A tryptophan on a β-strand, with isoleucines and a phenylalanine for neighbours, marks the binding site on our target, the immunity protein Imm1 from a Clostridiaceae bacterium. The binder is a 65-residue minibinder that lays two helices against it. Nothing here is measured: every structure and outcome is a prediction.

Target sequence: MKKMIFDHFGGTDTCSTPEEAEKVFSCTVNGVNSFWISDGQHPVLSILVKDELAYAILFPDEGSAGIQAYADEPPEGDSTVFYINTPAEEIAICNEYVIPKPVAKQIMLEFMETQSLPDFLEWEEL

Starting binder: SIAEYIVEQVRQVLKEILSEIVEELRPIKDPQVRLELIMKAQAEAYNILFDLRKRLEKIEERLSQ

A model of the two together, with the target as the first chain:
Amino acid sequence: MKKMIFDHFGGTDTCSTPEEAEKVFSCTVNGVNSFWISDGQHPVLSILVKDELAYAILFPDEGSAGIQAYADEPPEGDSTVFYINTPAEEIAICNEYVIPKPVAKQIMLEFMETQSLPDFLEWEEL
Amino acid sequence: SIAEYIVEQVRQVLKEILSEIVEELRPIKDPQVRLELIMKAQAEAYNILFDLRKRLEKIEERLSQ
């Protein structure tokens, strides 16, 4: 597994094993977090977490708009509020892109291994 | 270390700037346009901090010789 740098609300951590990554990914501030994950260069993976819900977007190159994951079974309603930058700054995500946190964890683990988009979901360019 | 301290100080400044950007973008009605702009700004901030860390670590290495 490749050494990856996780920047999140709790600080900056370096992870080189699945166990280390899972421990960092479980960190939250009042149930929320914003993870930015890379080996120091593109691609960069970002995952927003709120309780058992998440949003995942990959930036393949500098300046790209990002490629976000589609939900197979979106939650009811139109949108879900996540937090970015600080644990108090809101961002609304359309529920079509709101995935279960365990699915986002799988995305993270496969990204750490391959630095690419996992095939088990659909992805959409912003 | 001095590098870690400087990186953290810059991170705090970038958080303030990103908060101002998010507030400037709040009136945008199209949620996908707003999301794209916010996420681009966050990605740029992340890249700035990473480049800064690399540059400072190189300087510290030279000074330790």

At the start, binder helix 2 surrounds that tryptophan, W36, with M39, Q42, A43 and Y46. From helix 1, R11 forms a salt bridge with target D7, while K15, L18 and S19 meet the target loop at N85.

Is E44I affinity-enhancing, affinity-reducing or neutral?

Result: Predicted to be affinity-reducing. E44, on helix 2, sits near target E62, so removing its negative charge might seem helpful. Yet the isoleucine mutant cannot be placed reliably on the target, leaving the loss unexplained. The starting design remains the running best.

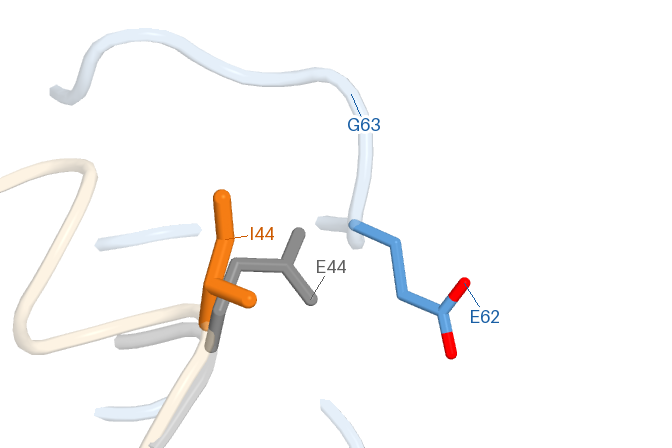
E44I, with the old side chain in gray, the new one in orange, and target E62 and G63 in blue. These views use one predicted model apiece and draw its polar contacts as dashes; some don't hold up in repeat predictions, and the text doesn't count them.

Is V22I expected to increase affinity?

Result: Yes, an increase is expected. V22, on helix 1, has no consistent partner, whereas isoleucine, one carbon larger, just reaches target I84, N85 and E89. Binder R26 also gains a hydrogen bond to the target's E90 backbone, though K15 and F50 lose some packing. The extra reach probably seats the helix better. V22I is carried forward.

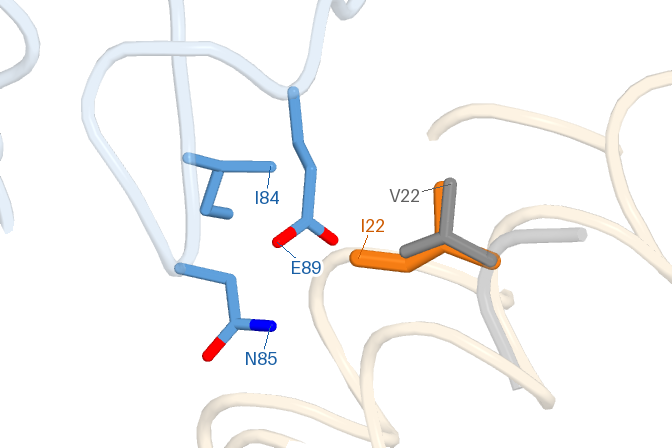
V22I beside target I84, N85 and E89.

Which label fits Q42L: beneficial, detrimental or neutral?

Result: Beneficial, in the model. Both side chains rest against target W36 and I84 from helix 2, but leucine presumably suits these greasy partners better than a polar amide does. Nearby, binder N47 gains a hydrogen bond to target H42, and binder Y46 trades one with target S38 for one with D7. Q42L joins V22I in the running best.

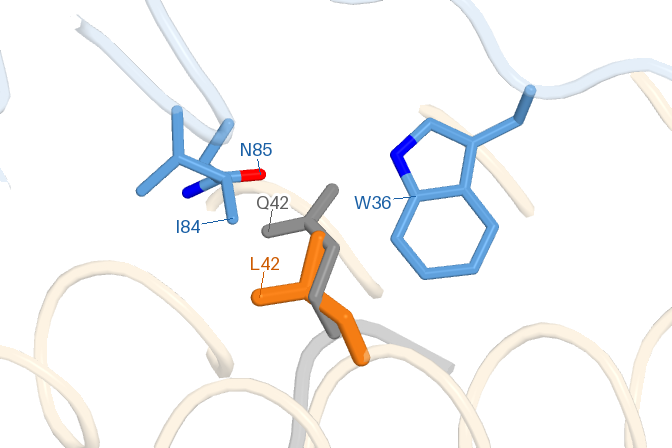
Q42L with target W36, I84 and N85.

On a budget that covers only improved binders, does I38W qualify?

Result: It doesn't; predicted binding goes down. I38, on helix 2, lies against target I84 and I91, and tryptophan keeps only I91. Binder L35 also loses target I91, and binder R11 its hydrogen bond to target T12. The ring may be too bulky here.

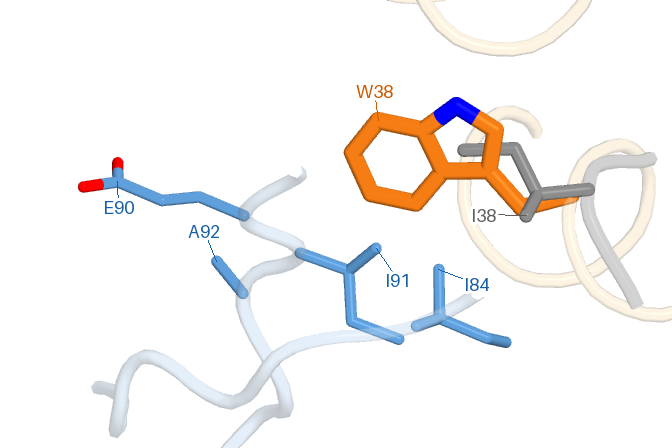
I38W with target I84, E90, I91 and A92.

Does binding go down after K15L?

Result: Yes, it is predicted to go down. Leucine keeps the backbone hydrogen bond to target N85 and even adds packing there, but binder R11 loses its hydrogen bond to target T12. The added packing apparently cannot make up for the missing lysine.

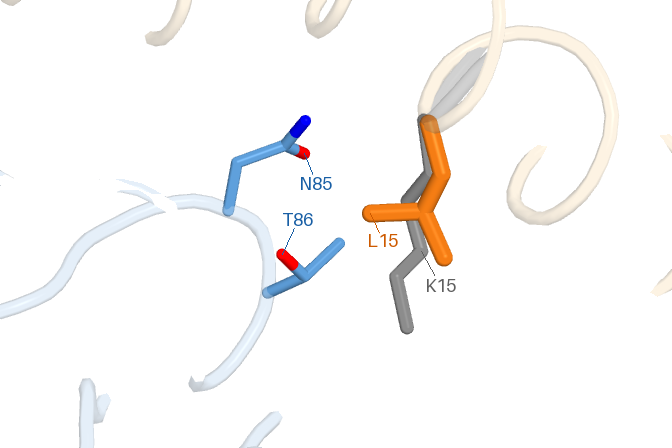
K15L beside target N85 and T86.

Where does F50E belong: stronger binder, weaker binder or no change?

Result: A far weaker binder, by prediction. F50, on helix 2, covers target S38, G40, Q41, H42 and V44. With glutamate, no dependable bound arrangement emerges. A negative charge may be costly to bury here, especially with target D7 and D39 nearby.

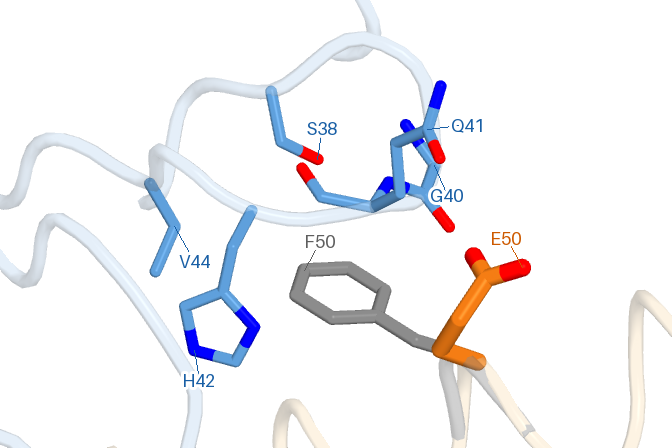
F50E laid onto the earlier design's pose, with target S38, G40, Q41, H42 and V44.

Does K15F enhance affinity, reduce it or leave it alone?

Result: It sharply reduces predicted affinity. The backbone hydrogen bond to target N85 survives, and binder K40 gains contact with target A65, so the contacts don't explain the drop. One possibility is that it gives up a useful charge for a ring that finds no partner.

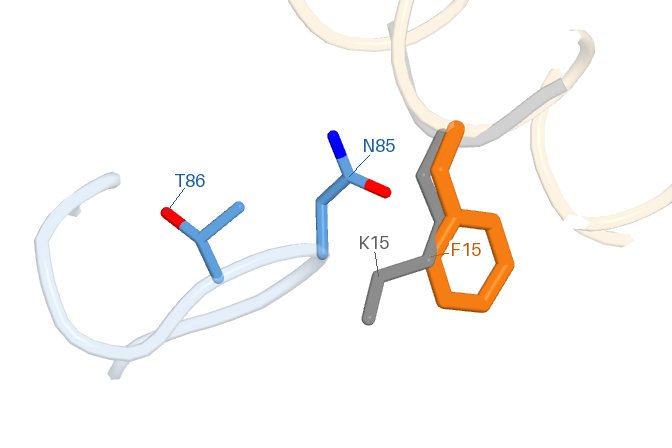
K15F beside target N85 and T86.

Should we expect F50S to raise affinity?

Result: No; little change is expected. Serine only grazes target G40, giving up the ring's broad coverage. Other contacts shift both ways: binder A43 gains target W36, for example, while binder I38 loses target I84. The aromatic ring seems dispensable, but the running best is unchanged.

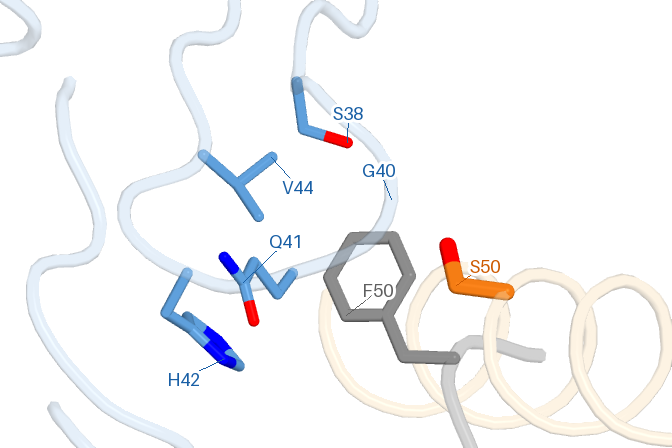
F50S with target S38, G40, Q41, H42 and V44.

Is E8N beneficial, detrimental or neutral?

Result: Neutral, as computed. E8, on helix 1, hydrogen-bonds to target T12, which the shorter asparagine merely brushes. That bond seems to be worth little, as is common where water can take over. E8 stays.

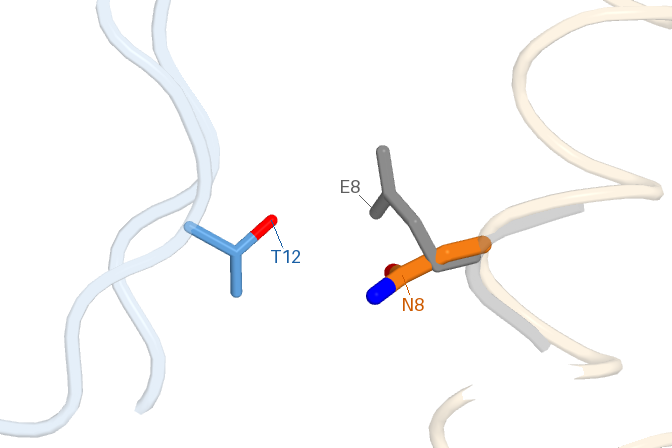
E8N beside target T12.

If only gains are worth paying for, does K15N make the cut?

Result: It doesn't; modelled binding falls. The backbone hydrogen bond to target N85 again persists. Packing shifts elsewhere, with target I84 gaining binder I22 but losing I38 and M39. Polarity alone appears unable to replace lysine.

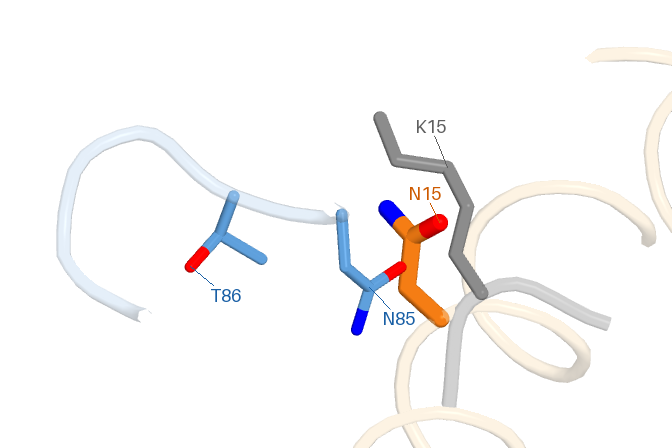
K15N beside target N85 and T86.

After L42N, does binding drop?

Result: Yes, predicted binding drops. Asparagine is about the size of leucine and still meets target W36 and I84, amid mixed changes elsewhere. Both amides tried here trail leucine, which suggests that this patch rewards a nonpolar surface.

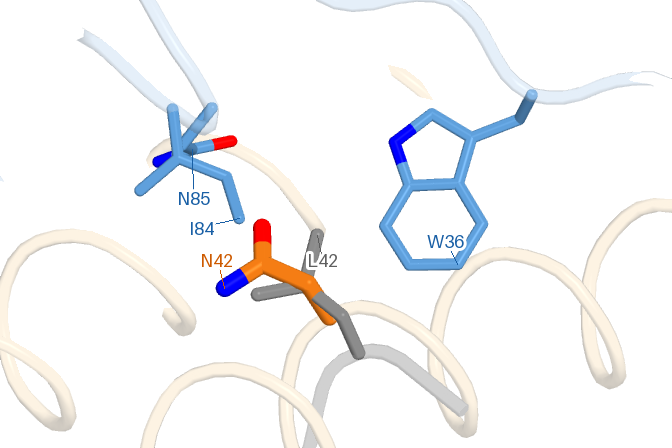
L42N with target W36, I84 and N85.

Does F50Q give a stronger binder, a weaker one or no change?

Result: Essentially no predicted change. Glutamine skims target I5, D7, S38 and G40 in place of the ring's firmer packing. Since it resembles glutamate without the charge, charge looks like the cause of the F50E penalty. The mutation is not kept.

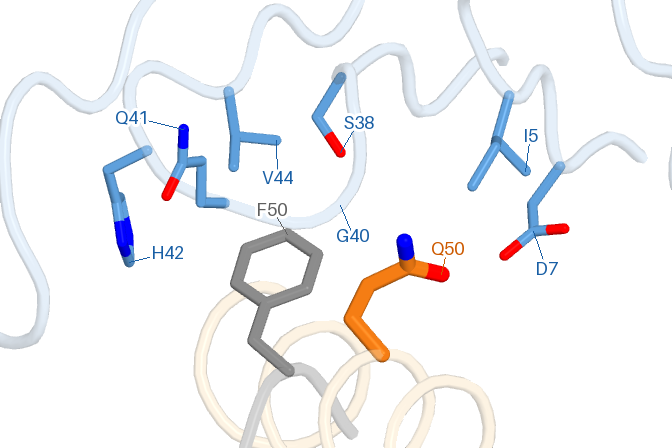
F50Q with target I5, D7, S38, G40, Q41, H42 and V44.

How would you classify F50M: affinity-enhancing, affinity-reducing or neutral?

Result: Affinity-enhancing, by prediction. Methionine keeps target G40, Q41 and V44 while letting go of S38 and H42. The shifts elsewhere also occur in the neutral serine or glutamine mutants, so the likelier advantage is a flexible, nonpolar chain that fits this loop better than a rigid ring. F50M joins the running best.

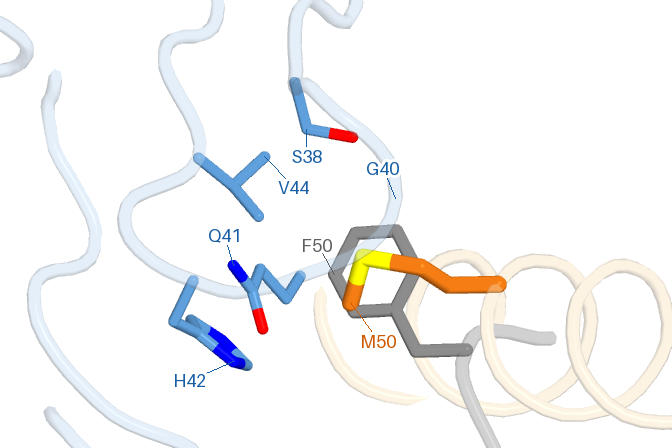
F50M with target S38, G40, Q41, H42 and V44.

Is an increase in affinity expected from R53I?

Result: No; a large decrease is expected. R53, on helix 2, leans on target I5 and forms a salt bridge with D7. Isoleucine has neither its reach nor its charge, and the mutant's placement on the target is uncertain. Losing the salt bridge is a plausible cause.

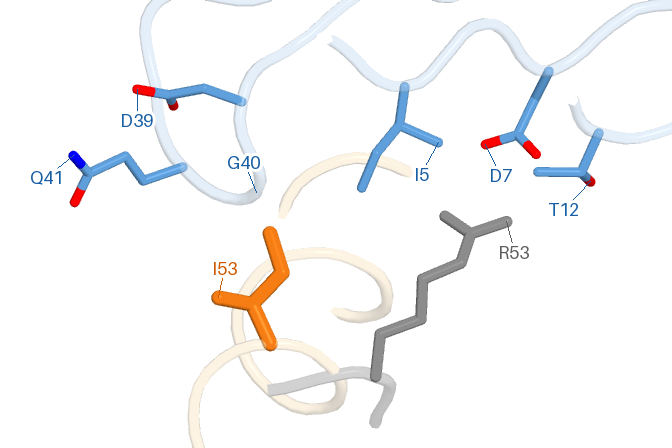
R53I laid onto the earlier design's pose, with target I5, D7, T12, D39, G40 and Q41.

Would you call I22P beneficial, detrimental or neutral?

Result: Strongly detrimental, in the model. I22 now nestles against target I84 and N85, whereas proline makes no lasting contact. Binder R26 also loses its hydrogen bond to the target's E90 backbone. Proline lacks the backbone NH that a helix relies on, so it may distort helix 1 too.

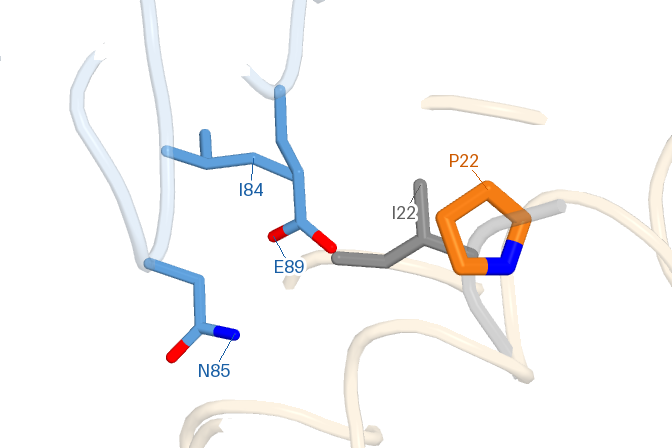
I22P beside target I84, N85 and E89.

Does K15R earn a place in a budget reserved for improvements?

Result: It doesn't; predicted binding is about flat. Arginine keeps the backbone hydrogen bond to target N85 and adds contact with T86. It is the only replacement tried that matches lysine, which points to positive charge as the useful feature, although no salt bridge appears.

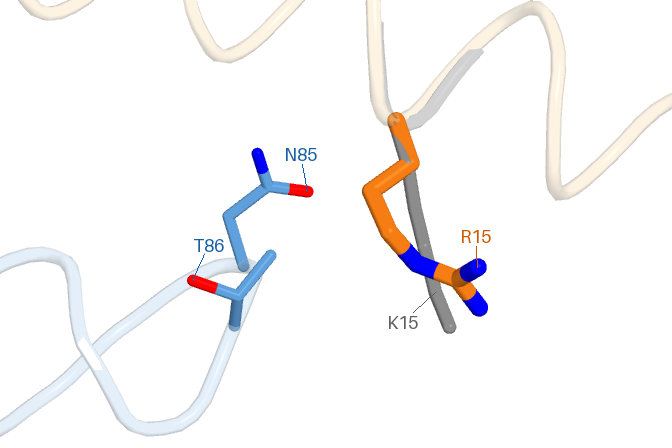
K15R beside target N85 and T86.

The best design overall is V22I+Q42L+F50M. It is predicted to bind far better than the start, and its interface is modelled with confidence.

Final binder: SIAEYIVEQVRQVLKEILSEIIEELRPIKDPQVRLELIMKALAEAYNILMDLRKRLEKIEERLSQ

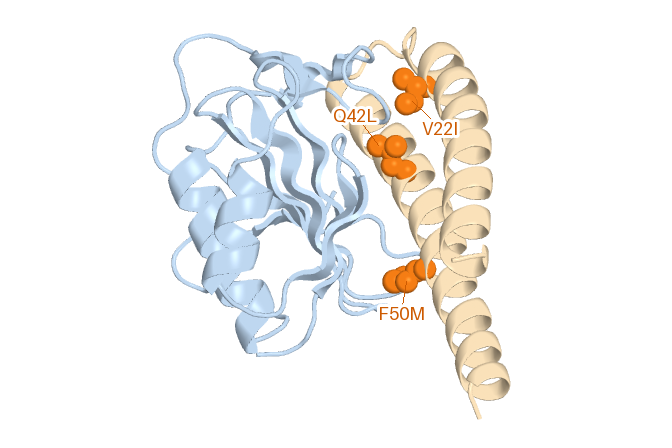
The final complex, with the target in pale blue, the binder in pale orange and the side chains of V22I+Q42L+F50M as orange spheres.

So what does this target want? The predictions favor a nonpolar core on binder helix 2, with M39, L42, A43 and Y46 around target W36, and L35 and I38 on target I91. Modestly sized hydrophobic side chains do best among those tried: isoleucine at binder position 22, leucine at 42 and methionine at 50. Polar contacts frame this core, with binder R11 and R53 pairing with target D7, and binder S19, R26 and N47 supplying hydrogen bonds, though of these only R53 is tested by mutation. Binder position 15 prefers lysine or arginine.

On the binder, the predictions argue against proline at 22, tryptophan at 38, an amide at 42, isoleucine at 44 or 53, a negative charge at 50 and an uncharged residue at 15.